Designing a nanobody against a plant leucine-rich repeat domain

How can a few antibody loops grip a surface where greasy side chains lie among charged ones? Covering hydrophobic groups is generally favorable, but covering a charge without giving it a partner is costly. That is the problem posed by this site, formed mostly by strands of a disease resistance R13L4/SHOC-2-like LRR domain-containing protein from Solanoideae. All structures and binding outcomes here are computed, and none was measured in an experiment.

Target sequence: MTKLRSLTVSSESPLDQSIKMESLTKSTKNLEKLKLQVHMKKLPEWFGSLNCLHSLYRFKNFLTEDPFPILGKLPSLAILTLASSAYKNSIVNFPPGGFPKLKLLRILGMENWTTWMPIEKGSMPEIQFLLIADCPRLTSLPDGFNHLTSLDDLTFMDMSLVFAHKLQKRDKWKISHVKEGQIVKEKLNTPHVN

Starting nanobody (VHH): QVQLQESGGGLVQAGGSLRLSCAASGSRPSFWTVTWYRQAPGKQREWVATMEPVDRKSYASSVEGRFTLSRDNAKNTVYLQMNSLKPEDTAVYYCNLRIADTEYWGQGTQVTVSS

Folding the sequences together gives this model.
Amino acid sequence: MTKLRSLTVSSESPLDQSIKMESLTKSTKNLEKLKLQVHMKKLPEWFGSLNCLHSLYRFKNFLTEDPFPILGKLPSLAILTLASSAYKNSIVNFPPGGFPKLKLLRILGMENWTTWMPIEKGSMPEIQFLLIADCPRLTSLPDGFNHLTSLDDLTFMDMSLVFAHKLQKRDKWKISHVKEGQIVKEKLNTPHVN
Amino acid sequence: QVQLQESGGGLVQAGGSLRLSCAASGSRPSFWTVTWYRQAPGKQREWVATMEPVDRKSYASSVEGRFTLSRDNAKNTVYLQMNSLKPEDTAVYYCNLRIADTEYWGQGTQVTVSS
Repeated sequence: MTKLRSLTVSSESPLDQSIKMESLTKSTKNLEKLKLQVHMKKLPEWFGSLNCLHSLYRFKNFLTEDPFPILGKLPSLAILTLASSAYKNSIVNFPPGGFPKLKLLRILGMENWTTWMPIEKGSMPEIQFLLIADCPRLTSLPDGFNHLTSLDDLTFMDMSLVFAHKLQKRDKWKISHVKEGQIVKEKLNTPHVN
Repeated sequence: QVQLQESGGGLVQAGGSLRLSCAASGSRPSFWTVTWYRQAPGKQREWVATMEPVDRKSYASSVEGRFTLSRDNAKNTVYLQMNSLKPEDTAVYYCNLRIADTEYWGQGTQVTVSS
């Protein structure tokens, strides 16, 4: 369907579907919204050709290979959501000059994420809204977070006490550029050992 | 943890206007897809309008041109401005916030349009 603008792909299969996703349609050239709930180790290379894609919702994908080089080159991507184990690696690296039109980034439930690589000036130049929630192993903001000068709203929910303490102390200057008041909701007095 | 409160409903004569509000606590509506639905007595719930993050908007054909979505980020509130109201617009209006497989609903606000 050459007029397809929105697509949802869901599978409850626990098996890696990367090969099937690679064969999934070239008819998706005009997609503007894509919602994926499919187990896959890596993004198909054809994702880099989704030049009209505005919104990408990814959850329960269990990616182990880095998706950010492919996603960061998308010329129209404005909304990116990574939720419920969409990415299983411990390192998040937003490529230099990447995500030229990204305005909203939501990261929820990245349970293995420990390392946020430095953000270079010029990365995510139009980012306005950032939500990070339930990422229990992340302990600090990266160097270069202050380069995100277009950021209006920044929300952290259900983060570790270590993260909250560092945000109030060593990382506080990294968010001084944010225009709207910030809400940090931590799980105080909740001894979850998971 | 997110809670929604709709308000602004009431009784209005045909041709009149109302502004519905959907106020959120526990999260900001700008992070969510916000959708208004309505349900008249004895009928199935129907879609009215959707505001995507970053202000993309869409409307049901029955309300397009008469209803307008807007947002006030400082008040964590999304508005549905309803103009040129008709008796067939009478319903309980519900606000829904959604990200991925997570959603929250308000309790609804009654709109009654008399002829």

Residues are numbered sequentially along each chain, not by an antibody scheme. Every change is made in the binder, and each candidate is compared with the reference, the best design up to that point.

1. What does F31→L in CDR1 do? Result: Predicted binding is about the same, and the reference stays. Binder F31 lies against target L104, F129, L130, L131, D153 and T155, and its backbone hydrogen-bonds to target R106. Leucine keeps that bond and the contacts with F129 and T155, while binder R28 loses its packing against target D153. A smaller hydrophobic group seems adequate here, although the contacts do not explain why the losses cost so little.

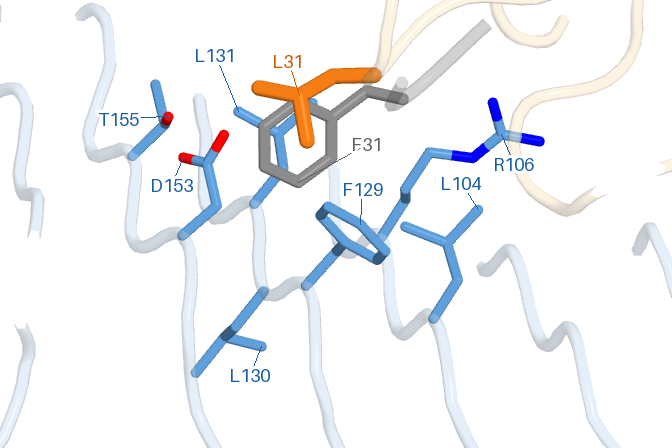
F31→L near target R106, F129 and T155, with the old side chain gray, the new one orange and target residues blue. Here and below, any dashes link polar atoms that lie close in one sampled model; the text goes by what most predictions agree on, which may be fewer bonds.

2. How does P53→I in CDR2 fare? Result: The candidate is a poorer predicted binder and is dropped. Binder P53 rests on target L104, but with isoleucine no reliable binding arrangement emerges. Both residues are nonpolar, so proline may matter for the way its ring restrains the loop.

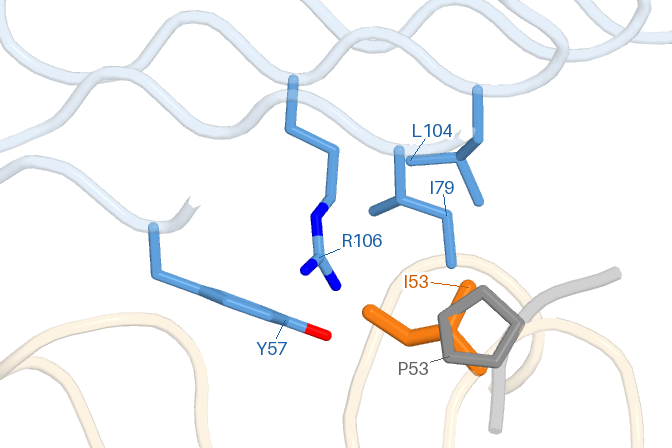
P53→I near target I79 and L104.

3. What follows from A100→L in CDR3? Result: Computed binding goes up sharply, and this becomes the reference. Alanine touches target F59, whereas leucine reaches target A83 and L108. The binder shifts, losing the salt bridge from its D101 to target K60 but gaining hydrogen bonds from its R28 and S30 to target T155 and D153, respectively. The larger side chain probably fills hydrophobic space and helps seat CDR1.

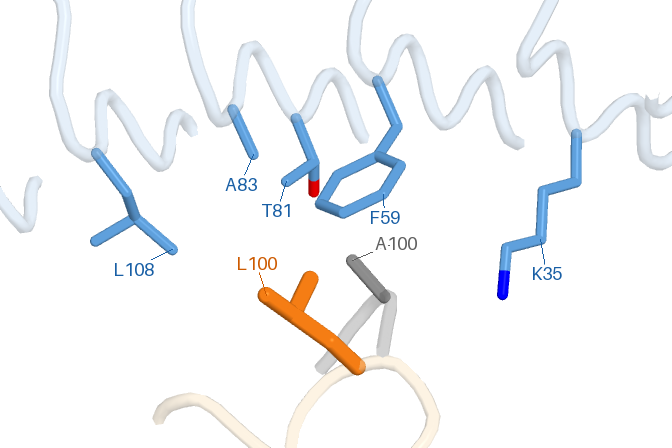
A100→L near target F59, A83 and L108.

4. What is the effect of V54→L + R56→K, both in CDR2? Result: The pair is predicted to impair binding and is not kept. Binder residue 54 stays against target I79 and K103 and trades L104 for F129. Lysine at 56 retains arginine's charge but not its contact with target H54. As the binder moves, its R28 also lets go of target T155. This candidate alone cannot tell us which change is responsible.

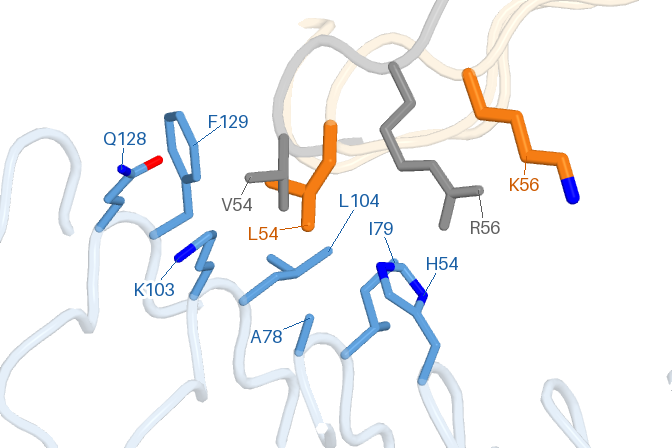
V54→L + R56→K near target H54, I79, K103 and F129.

5. How does R28→N + L100→G, in CDR1 and CDR3, compare? Result: Predicted binding is much weaker, so both changes are discarded. Asparagine hydrogen-bonds to target D153 but loses arginine's salt bridge there and its bond to target T155. Glycine gives up target A83 and L108 and only grazes F59. In the shifted complex, binder W32 also leaves target R106 and L108. The cost cannot be divided between the changes.

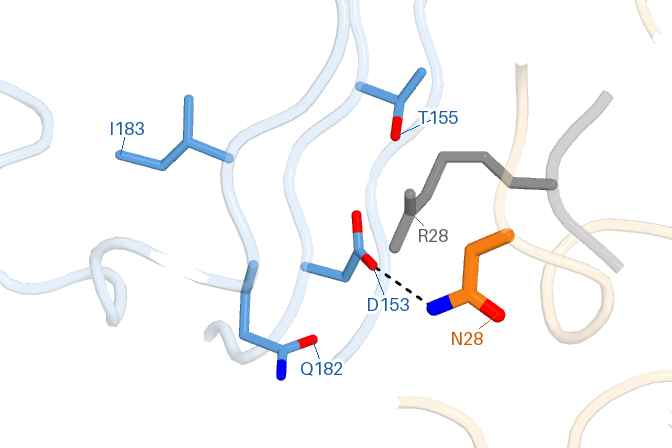
R28→N near target D153 and T155.

6. What does D101→E in CDR3 do? Result: Computed binding holds steady, and the reference is unchanged. Either acid forms a salt bridge with target K35, so the charge appears to matter more than the length. Binder R98 also comes close to K35, bringing like charges together.

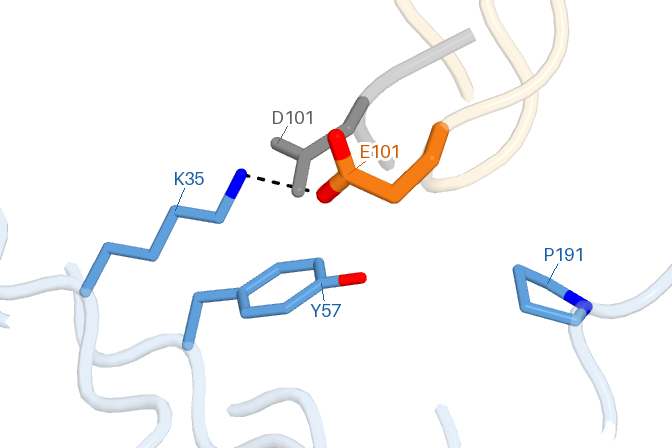
D101→E near target K35 and Y57.

7. What happens with S30→G in CDR1? Result: This is neither a better nor a poorer predicted binder, and it is not adopted. Serine's hydrogen bond to target D153 disappears, and glycine makes no lasting contact. The bond seems to be worth little, perhaps because water can replace it.

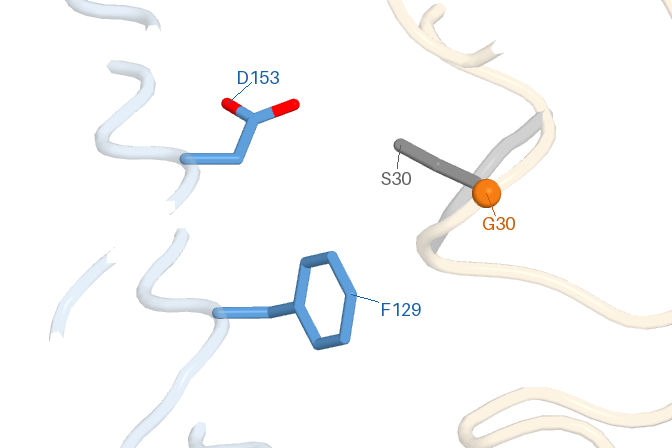
S30→G near target F129 and D153.

8. How does F31→P in CDR1 fare? Result: Computed binding goes down, and phenylalanine stays. Of its broad footprint, proline keeps only target L131 and T155, and the backbone hydrogen bond to target R106 is gone. The binder shifts, loosening its R28 and W32 contacts. Leucine preserved that bond and was tolerated, which suggests that backbone geometry matters alongside hydrophobic contact.

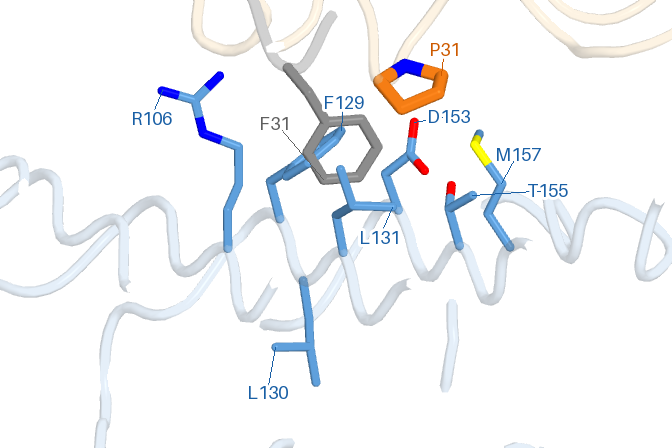
F31→P near target R106, L131 and T155.

9. What follows from E103→D in CDR3? Result: Predicted binding is essentially unchanged, as is the reference. Neither acid stays in contact with the target, so shortening the side chain has little to disturb.

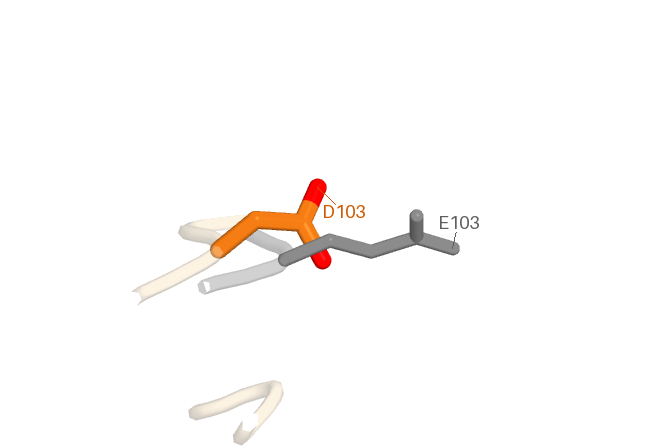
E103→D, with no target residue close enough to be drawn.

10. What is the effect of S30→N in CDR1? Result: Computed binding stays about level, and serine remains. Asparagine makes a hydrogen bond to target D153, just as serine does. Together with the glycine result, this suggests that a polar partner here is optional.

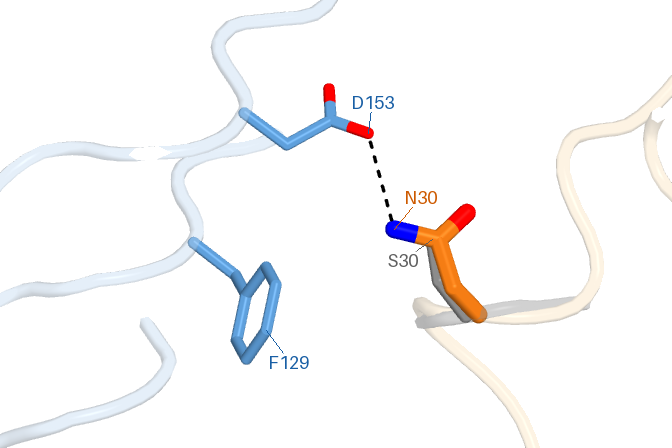
S30→N near target F129 and D153.

11. How does R28→Q + R56→L, in CDR1 and CDR2, compare? Result: The candidate is a far poorer predicted binder and is set aside. In the reference, binder R28 engages target D153 and T155, and binder R56 leans on target H54. With both replaced by neutral residues, the complex cannot be modelled with confidence. Losing the salt bridge to D153 is a plausible cause, but neither change is isolated.

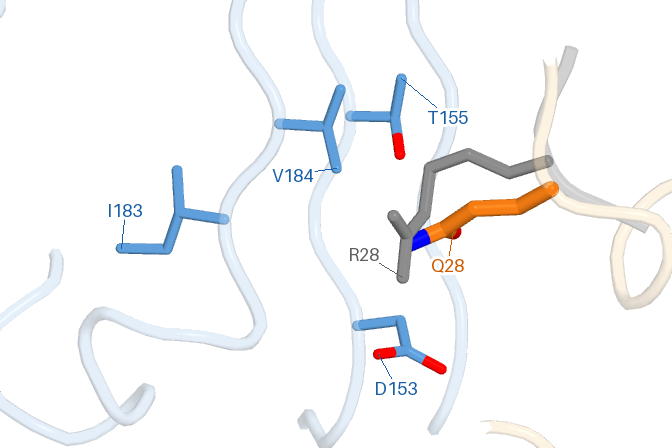
R28→Q near target D153 and T155.

12. What does V54→L in CDR2 do alone? Result: Predicted binding is stronger, and this is the new reference, carrying L54 and L100. Leucine keeps target I79 and K103 and exchanges L104 for F129; its longer reach probably suits that aromatic ring. Candidate 4 differs only by R56→K, so lysine accounts for that setback. Arginine's flat guanidinium group may offer something that charge alone does not.

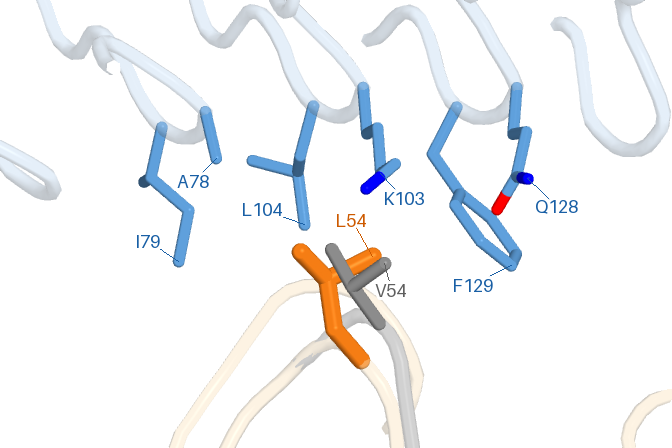
V54→L near target I79, K103, L104 and F129.

13. What happens with S27→I + F31→Y, both in CDR1? Result: Predicted binding is weaker, and neither change is kept. Binder residue 27 only brushes target M157 in either form. Tyrosine retains most of phenylalanine's contacts and adds hydrogen bonds to target D153 and the L130 backbone. However, it loses target L104, and the binder shifts so that its W32 leaves target R106 and L108 for L188. The new bonds may not repay the rearrangement, though either change could be the cause.

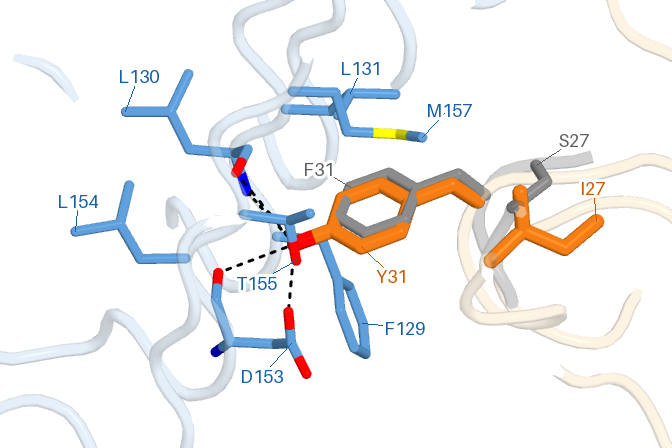
S27→I + F31→Y near target L130, D153 and M157.

14. How does F31→N + D101→E, in CDR1 and CDR3, fare? Result: Computed binding goes down steeply, so the reference stands. Asparagine keeps the backbone bond to target R106, but its packing shrinks to target L131. Glutamate keeps the salt bridge to target K35 while losing F59. Since D101→E was neutral on an earlier reference, the likelier cause is a small polar group on the hydrophobic patch beneath binder residue 31.

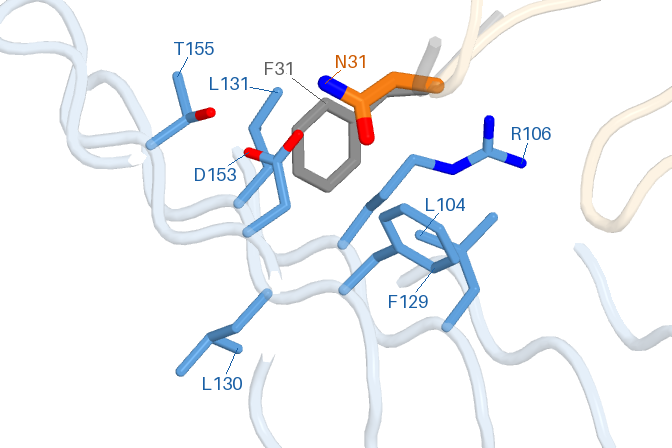
F31→N near target R106, F129 and L131.

15. What follows from R28→Y + S30→N, both in CDR1? Result: The pair is predicted to impair binding severely and is dropped. Tyrosine touches target Q182 but loses the salt bridge to D153 and the hydrogen bond to T155. Asparagine settles against target F129, and the shifted binder pulls its W32 off target R106, L108 and L131. S30→N was tolerated earlier, so losing arginine is the more probable cause.

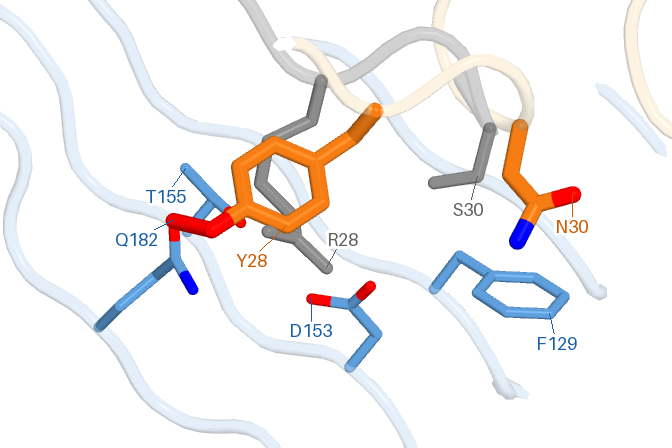
R28→Y + S30→N near target F129, D153, T155 and Q182.

16. What is the effect of S30→V + D101→E, in CDR1 and CDR3? Result: The candidate is a better predicted binder and becomes the reference. Serine only skims target L104 and D153, whereas valine sets a nonpolar surface against target F129. Glutamate keeps target K35 and F59 and adds a hydrogen bond to Y57, while binder R28 gains contact with target V184. Valine was never tried alone and glutamate's bond is new, so either change or both could contribute.

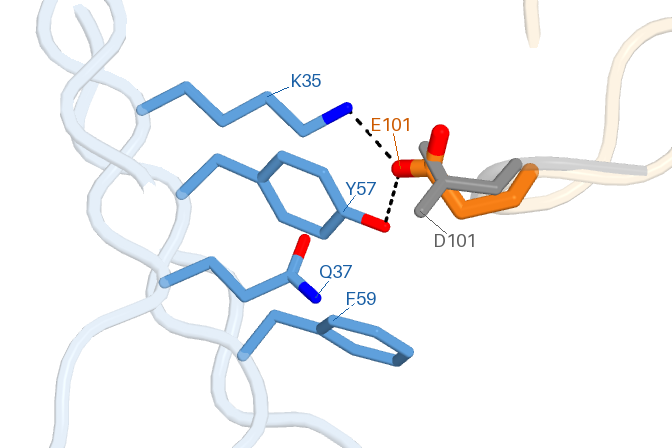
D101→E near target K35, Y57 and F59.

The best design overall is candidate 16, carrying S30→V + V54→L + A100→L + D101→E. Its predicted binding is far stronger than that of the start, and its interface is modelled with confidence.

Final sequence: QVQLQESGGGLVQAGGSLRLSCAASGSRPVFWTVTWYRQAPGKQREWVATMEPLDRKSYASSVEGRFTLSRDNAKNTVYLQMNSLKPEDTAVYYCNLRILETEYWGQGTQVTVSS

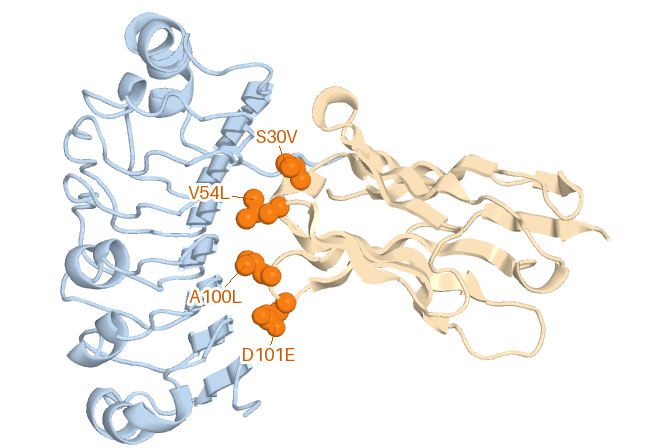
The final complex, with the target pale blue, the binder pale orange and side chains that differ from the start as orange spheres.

What does this target want from a binder? The predictions favor hydrophobic coverage with charged partners alongside it. Binder position 31 suits phenylalanine, or leucine as tested on the starting design, over the patch around target F129, with a backbone bond to target R106. Leucine at 54 and, less certainly, valine at 30 cover more of F129. Leucine at 100 fits beside target Y57 and A83, and binder W32, never varied, lies across target R106, L108 and L131.

Among charged residues, the predictions favor arginine at binder 28 for target D153 and T155, although it was only replaced alongside other changes. Arginine is also preferred to lysine at 56, even though it ends up near the like charge of target K33. Binder E52 pairs with that lysine, and either acid at 101 pairs with target K35. The predictions argue against proline or a small polar residue at 31, isoleucine in place of P53, a very small side chain at 100, and added hydrogen bonds that come at the expense of established packing.